# Side-chain swaps in a nanobody modelled against a Prevotella DUF4268 protein

The target is a DUF4268 domain-containing protein from Prevotella.

Target sequence: MKIKIKTQSGYASTLENKIFRMANQNELQTWSVMKTSENEDVLVHSEQWRHEGLVKLASNGNEMNCHILCWQNHTKSCNDIIPYLTGRFTEILLKYFEDEIDSFEIID

Starting nanobody, numbered sequentially along the chain: DVQLVESGGGLVQAGGSLRVSCAASGRTSSTKRMGWFRQAPGKEREFVAAIRLSGGSTYYADSVKGRFTISRDSAKNTVYLQMNSLKPEDTAVYYCAASQVLLEDYAHQLSVYDYWGQGTQVTVSS

This is the structural model for those sequences.
């Protein structure tokens, strides 16, 4: 599952940096930043779900791909994790970033 | 945008060898990994091999380990798949793919590859 974002103007990396900054400052509801074993930053949601799934952001030009993934050691069903995180991440896009987003598309 | 163009496909006898190439162009600075997938008629697209562009770490599907080698030429933005000891079961359209995601546990998953070539046909006759 992927959310593809086209930014309103400017580089998508600017939006990516803002999302991570707000998550690190506790300004993004229950979303926070976690590091992978490859030392890459990912977004995780709440205490209940932070060890079940993640969102990986990848920017290129005016486009950002948000990959919704299950952790390798998830304890809940991935069929439950992916839709939940997709919905909760879509919620923050609409609530906090609508002025910076031209469009987004959910791709299975 | 990243554009990927495969070449080098063709017809080869079982036990033979073939090398396919993938040239990447466009906005390639964000690409972290390139890979090869294949799709036989009536089957799902499956992972073959991937290479991390930084450091050169490689990953292979079990069905091709020891027979196929993925490599890159950074000067030409080109990735190669050397296919040796080919079997009729290797007959497929071979697709080059590029990913912005470095997560190693996901290197084999279609969903993390955002850019795809049009494919090149490899046919292995008995």
């Amino acid at each position: 599952m992927k959310i593809k974002i086209k930014t309103q103007s400017g580089y998508a990396s600017t939006l990516e940096n803002k999302i991570f900054r707000m998550a690190n400052q506790n300004e993004l509801q229950t979303w926070s930043v976690m590091k992978t074993s490859e030392n890459e930053d990912v977004l995780v949601h709440s205490e209940q779900w932070r060890h079940e799934g993640l969102v990986k952001l990848a920017s290129n030009g005016n486009e950002m791909n948000c990959h919704i993934l299950c952790w390798q050691n998830h304890t809940k069903s991935c069929n439950d994790i992916i839709p939940y995180l997709t919905g909760r991440f879509t919620e923050i896009l609409l609530k906090y970033f609508e002025d910076e987003i031209d469009s987004f598309e959910i791709i299975d | 945008d990243v554009q990927l163009v495969e070449s080098g496909g063709g017809l080869v006898q079982a036990g033979g060898s073939l090398r396919v190439s993938c040239a990447a162009s466009g906005r390639t600075s964000s690409t972290k990994r390139m890979g090869w997938f294949r799709q036989a008629p009536g089957k799902e697209r499956e992972f073959v091999a991937a290479i991390r562009l930084s450091g050169g770490s490689t990953y292979y599907a079990d069905s091709v380990k020891g027979r196929f080698t993925i490599s890159r030429d950074s000067a030409k933005n080109t990735v190669y798949l050397q296919m040796n000891s080919l079997k009729p079961e290797d007959t497929a359209v071979y697709y080059c793919a590029a990913s912005q995601v470095l997560l190693e546990d996901y290197a084999h998953q279609l969903s993390v590859y955002d850019y795809w070539g049009q494919g090149t046909q490899v046919t292995v006759s008995s």

All structures here are computed, and every statement about binding is a prediction drawn from them rather than a measurement.

## 1. D114L

Predicted binding for the D114L design seems far weaker than for the parent sequence. In the parent's CDR3, Asp114 forms a salt bridge with target Lys2, hydrogen-bonds to target His67 and rests against target Asn65. Leucine offers neither charge nor hydrogen bonding to this polar patch, which may explain why the design cannot be placed reliably on the target.

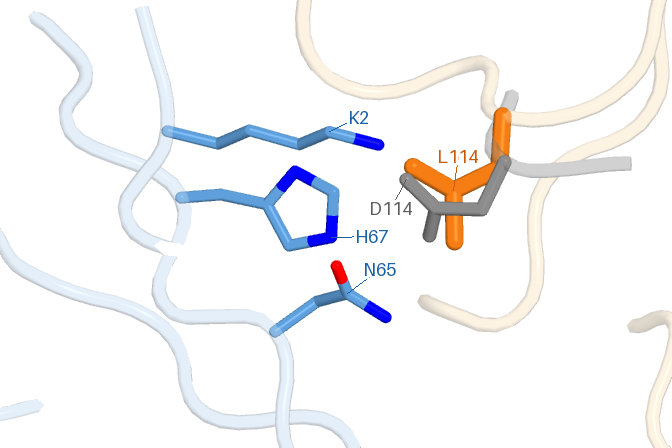
D114L beside target Lys2, Asn65 and His67, with the old side chain gray, the new one orange and target residues blue. Throughout, dashed lines are the polar contacts of just the one model drawn; a bond that most other predictions lack is treated as absent in the text.

## 2. L102G, L103Y and D114K

If L102G, L103Y and D114K are applied together, binding is expected to fall sharply. The parent's CDR3 lays Leu102 against target Glu40, and Leu103 against target Thr36 and Lys56. The swaps remove one side chain, enlarge the next and put a positive charge where Asp114 pairs with target Lys2. No dependable complex emerges, and any of these could be responsible.

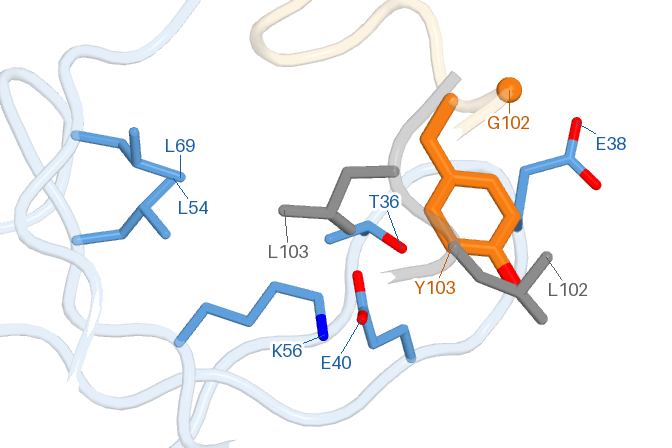
L103Y and L102G with target Thr36, Glu38, Glu40, Leu54, Lys56 and Leu69.

## 3. E104Y

For binding to the target, E104Y is predicted to be very harmful. Glu104 in CDR3 lies against target loop residue Glu38 and hydrogen-bonds to it through the backbone, despite their like charges. Tyrosine keeps the contact but loses the bond. Binder Arg52 gains a salt bridge to Glu38, while binder Arg27 loses its backbone bond to target Asn60 and binder Ser30 leaves that residue. The bulky ring may shift the whole nanobody.

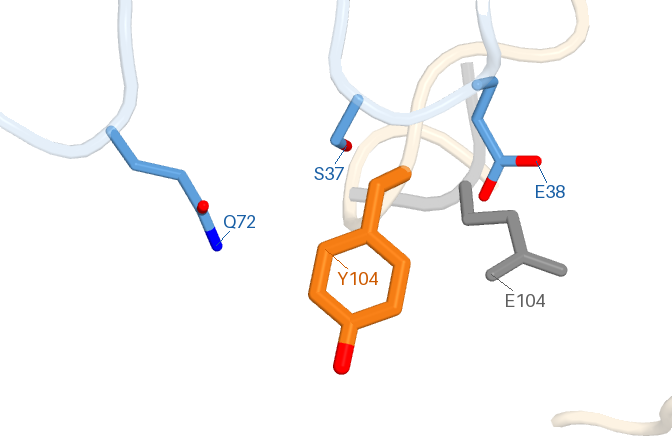
E104Y with target Ser37, Glu38 and Gln72.

## 4. Y106F

Modelled binding for Y106F appears much weaker than for the parent sequence. Tyr106 in CDR3 rests on target Leu69 and hydrogen-bonds to the backbone of target Cys70. Phenylalanine touches target Leu54, Leu69, Cys70 and Trp71 but lacks the hydroxyl for that bond. Binder Arg27 and Gln100 also lose hydrogen bonds to target Asn60 and Ser59, respectively, suggesting that the hydroxyl helps hold the interface in register.

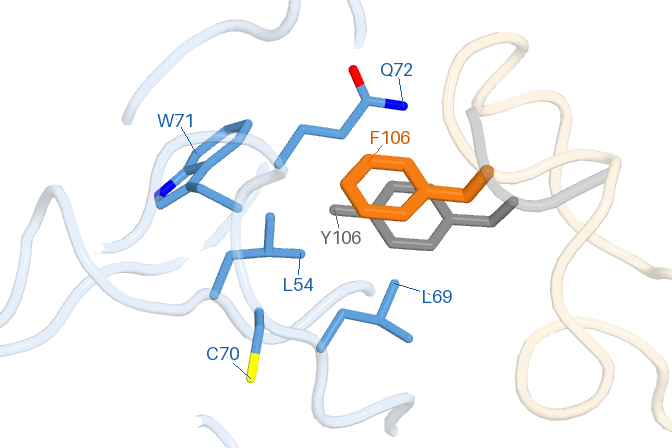
Y106F with target Leu54, Leu69, Cys70, Trp71 and Gln72.

## 5. E104D, D114Y and Y115W

With E104D, D114Y and Y115W in place, predicted binding drops steeply. These CDR3 swaps shorten the acid beside target Glu38, remove the charge facing target Lys2 and enlarge Tyr115, which hydrogen-bonds to target Asn60 in the parent. The resulting arrangement is too uncertain to read. Losing Asp114 is a plausible cause, given design 1, but is not isolated here.

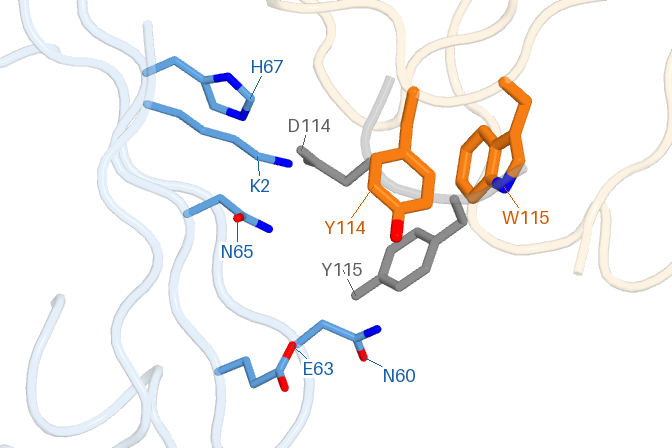
D114Y and Y115W with target Lys2, Asn60, Glu63, Asn65 and His67.

## 6. S30Y, Y106F and D114E

The combination of S30Y, Y106F and D114E is computed to be strongly detrimental to binding. A large ring replaces the small CDR1 serine against target Asn60, binder position 106 loses its hydroxyl, and the acid facing target Lys2 grows longer. The design finds no trustworthy placement. Because Y106F is costly alone, this says little about the other swaps.

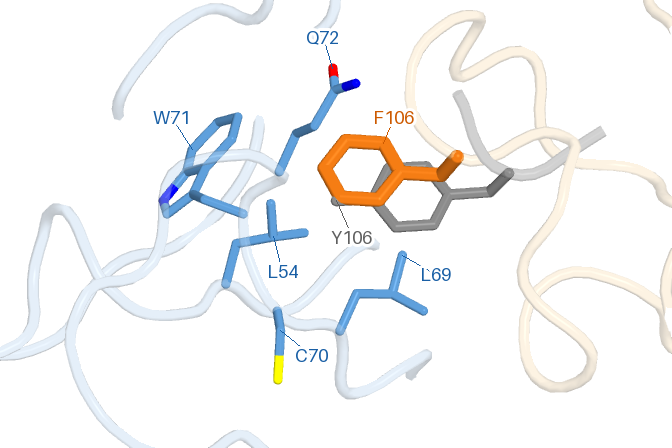
Y106F with target Leu54, Leu69, Cys70, Trp71 and Gln72.

## 7. E104L

The E104L design seems, in prediction, to bind far less well than the parent sequence. Leucine removes the like-charge pairing with target Glu38, yet no reliable complex remains. As tyrosine also fares badly, this loop-facing position appears unsuited to bulky, largely nonpolar side chains.

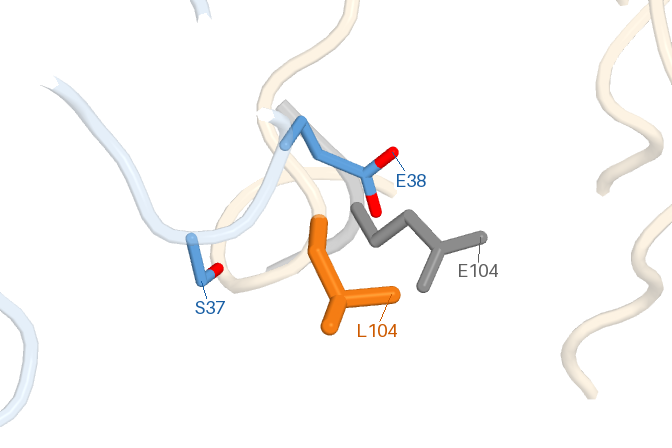
E104L with target Ser37 and Glu38.

## 8. Y115N

If Y115N is introduced, binding is expected to go down. Tyr115 hydrogen-bonds to target Asn60, whereas asparagine makes no lasting contact, and neighbouring binder Asp114 no longer rests against target Asn65. Asparagine can form hydrogen bonds but is probably too short to reach.

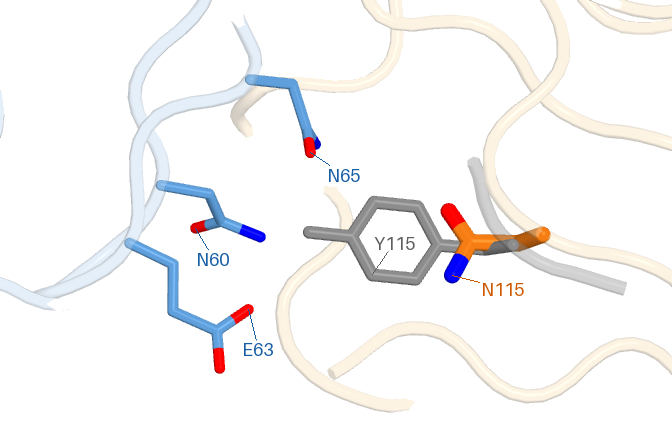
Y115N with target Asn60, Glu63 and Asn65.

## 9. D105L, V112I and Y115F

For predicted binding, D105L, V112I and Y115F together are of little consequence. Within CDR3, Leu105 keeps the aspartate's contact with target Gln72, Ile112 trades the valine's contact with target Leu69 for a graze of target His67, and Phe115 leans on target Asn60 without a hydrogen bond. Elsewhere, binder Asp1 and Leu103 gain backbone bonds to target Asn60 and Glu40, respectively, while binder Gln100 loses its bond to target Asn65. Gains and losses may cancel, and the parent is retained.

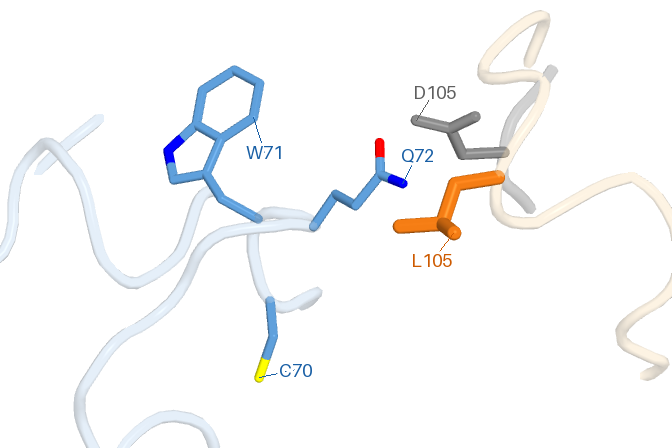
D105L with target Cys70, Trp71 and Gln72.

## 10. V112W

Computed binding strength for V112W looks far lower than for the parent sequence. Val112 makes a compact hydrophobic contact with target Leu69, on a strand. With tryptophan there is no credible arrangement of the complex, perhaps because the indole needs more room than this site offers.

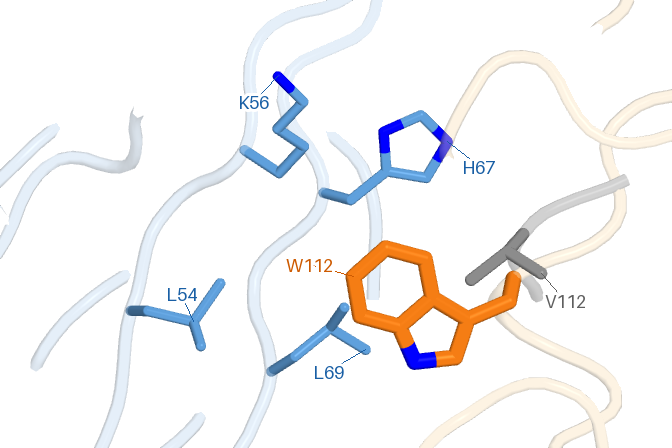
V112W with target Leu54, Lys56, His67 and Leu69.

## 11. D114T

When D114T is applied, predicted binding declines. Threonine only brushes target Lys2, Asn65 and His67, losing the aspartate's salt bridge and hydrogen bond. Binder Ser111 gains a backbone bond to His67, but binder Gln100 loses its bond to target Ser59. The penalty is milder than for leucine, suggesting that a small polar residue fits here but cannot replace the charge.

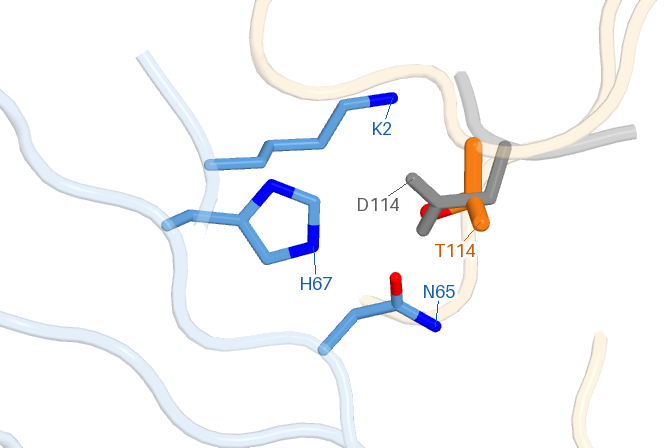
D114T with target Lys2, Asn65 and His67.

## 12. E104D

For binding to the target, E104D alone is predicted to be beneficial, and this design becomes the parent sequence. Aspartate keeps the backbone hydrogen bond to target Glu38 but no longer presses against that residue, and binder Leu103 gains contact with target Glu40. The like charges remain close, so the benefit more plausibly comes from a shorter side chain letting CDR3 settle. That reading also fits the tyrosine and leucine results.

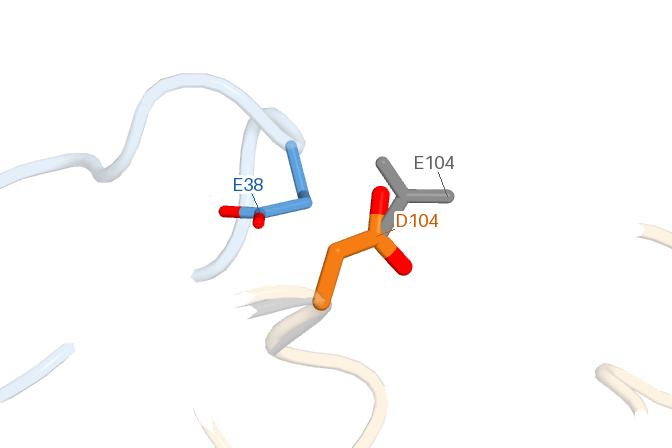
E104D with target Glu38.

## 13. V112I

Predicted binding for V112I seems level with the parent sequence, which is kept. Isoleucine rests on target Leu69 as valine does, although binder Ser30 loses a hydrogen bond to target Asn60. The site apparently accepts an extra carbon without rewarding it.

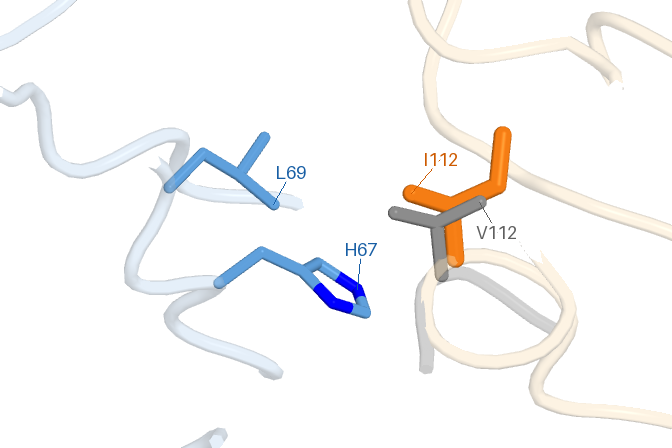
V112I with target His67 and Leu69.

## 14. S30D, L102G and Y106D

If S30D, L102G and Y106D are combined, binding is expected to weaken greatly. Ser30, which hydrogen-bonds to target Asn60, becomes charged, the leucine against target Glu40 disappears, and an acid replaces the ring on target Leu69. The complex cannot be modelled with confidence. Stripping hydrophobic surface from CDR3 is a likely cause, though the effects cannot be separated.

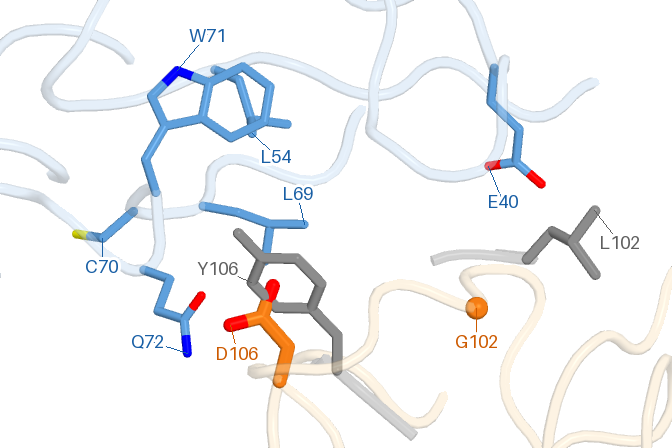
Y106D and L102G with target Glu40, Leu54, Leu69, Cys70, Trp71 and Gln72.

## 15. R52Y

R52Y is predicted to do substantial harm to binding. Neither arginine nor tyrosine at this CDR2 position makes a persistent contact with the target, so the contacts do not explain the loss. Arg52 might support the shape of CDR3 or attract target Glu38 from a distance, but both ideas are conjecture.

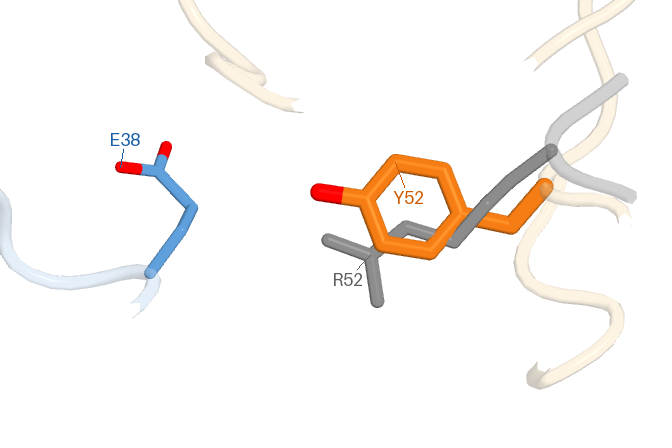
R52Y with target Glu38.

## 16. R27T, L102H and S111Y

Modelled binding with R27T, L102H and S111Y appears far below that of the parent sequence. In CDR1, Thr27 still hydrogen-bonds to target Asn60 but gives up the arginine's close fit against it and target Gly61. In CDR3, His102 stays against target Glu40, and Tyr111 rests on target Leu69, which serine only skims. The reduced CDR1 contact may matter, but no swap is tested alone.

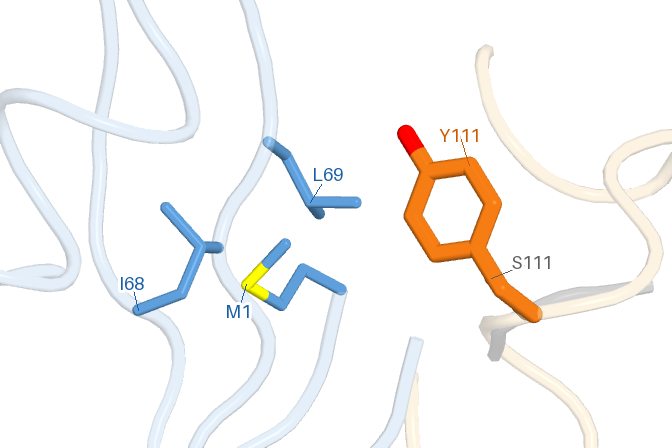
S111Y with target Met1, Ile68 and Leu69.

## 17. Q100Y, V101L and Y106F

With Q100Y, V101L and Y106F in CDR3, binding is expected to decrease. Tyr100 keeps the glutamine's contact with target Ala58 and its bond to target Asn65, but exchanges a bond to the target's Ser59 backbone for one to its His67. Leu101, like valine, lies against target Lys56 and His67. Phe106 again loses the bond to target Cys70, and binder Arg27 leaves target Asn60. Binder Gln109 now bonds to the Cys70 backbone, possibly making the loss milder than with Y106F alone.

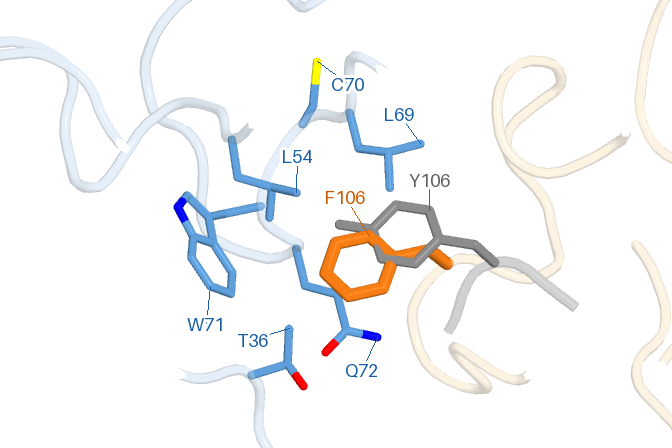
Y106F with target Thr36, Leu54, Leu69, Cys70, Trp71 and Gln72.

## 18. T31I, A107L and Q109L

For predicted binding, T31I, A107L and Q109L together are favourable, and all are carried forward. Binder positions 31 in CDR1 and 107 in CDR3 make no sustained target contact before or after, and Leu109 only grazes target Leu69, as glutamine does. The contacts leave the gain unexplained. The more hydrophobic side chains may steady the binder's loops, but none can be credited individually.

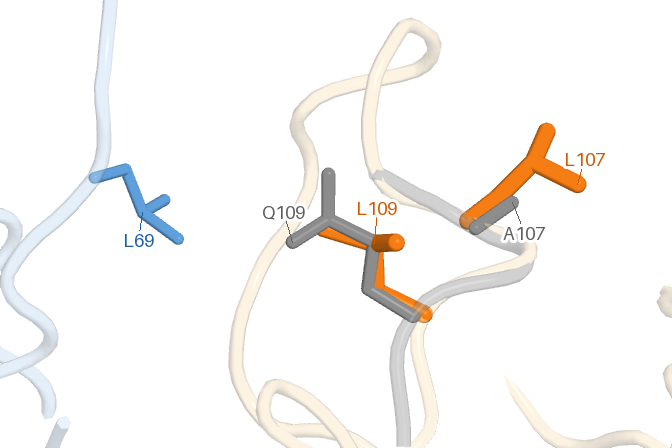
Q109L and A107L with target Leu69.

## The resulting nanobody and what the target favours

The best design overall carries T31I, E104D, A107L and Q109L. It is predicted to bind far better than the starting nanobody, although its modelled interface is only moderately certain.

Final sequence: DVQLVESGGGLVQAGGSLRVSCAASGRTSSIKRMGWFRQAPGKEREFVAAIRLSGGSTYYADSVKGRFTISRDSAKNTVYLQMNSLKPEDTAVYYCAASQVLLDDYLHLLSVYDYWGQGTQVTVSS

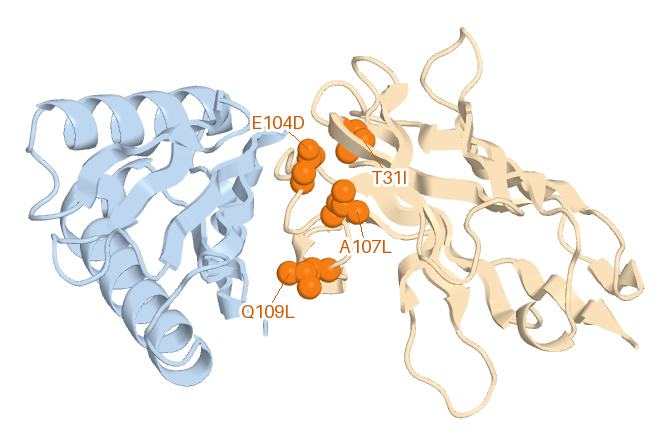
The whole final complex, with the target pale blue, the binder pale orange and side chains that differ from the start as orange spheres.

The predictions favour an interface carried mainly by CDR3 across the target's strands. Binder position 114 prefers aspartate, facing target Lys2, Asn65 and His67. Position 106 prefers tyrosine, with its ring on target Leu69 and its hydroxyl available to the Cys70 backbone. Position 104 does best with the short acid aspartate beside target Glu38, position 112 with valine or isoleucine, and position 115 apparently with an aromatic ring that reaches target Asn60.

Binder Gln100, Val101, Leu102 and Leu103 complete the central contact, while Arg27 and Ser30 hold the region around target Asn60, though none is tested singly. The hydrophobic set at binder positions 31, 107 and 109 is favoured as a group.

Within the binder, the predictions argue against neutralising Asp114, removing the Tyr106 hydroxyl, shortening Tyr115 to asparagine, placing leucine or tyrosine at 104 or tryptophan at 112, and replacing Arg52 with tyrosine. Added hydrophobic contact does not appear to compensate for losing the polar bonds that position the loops.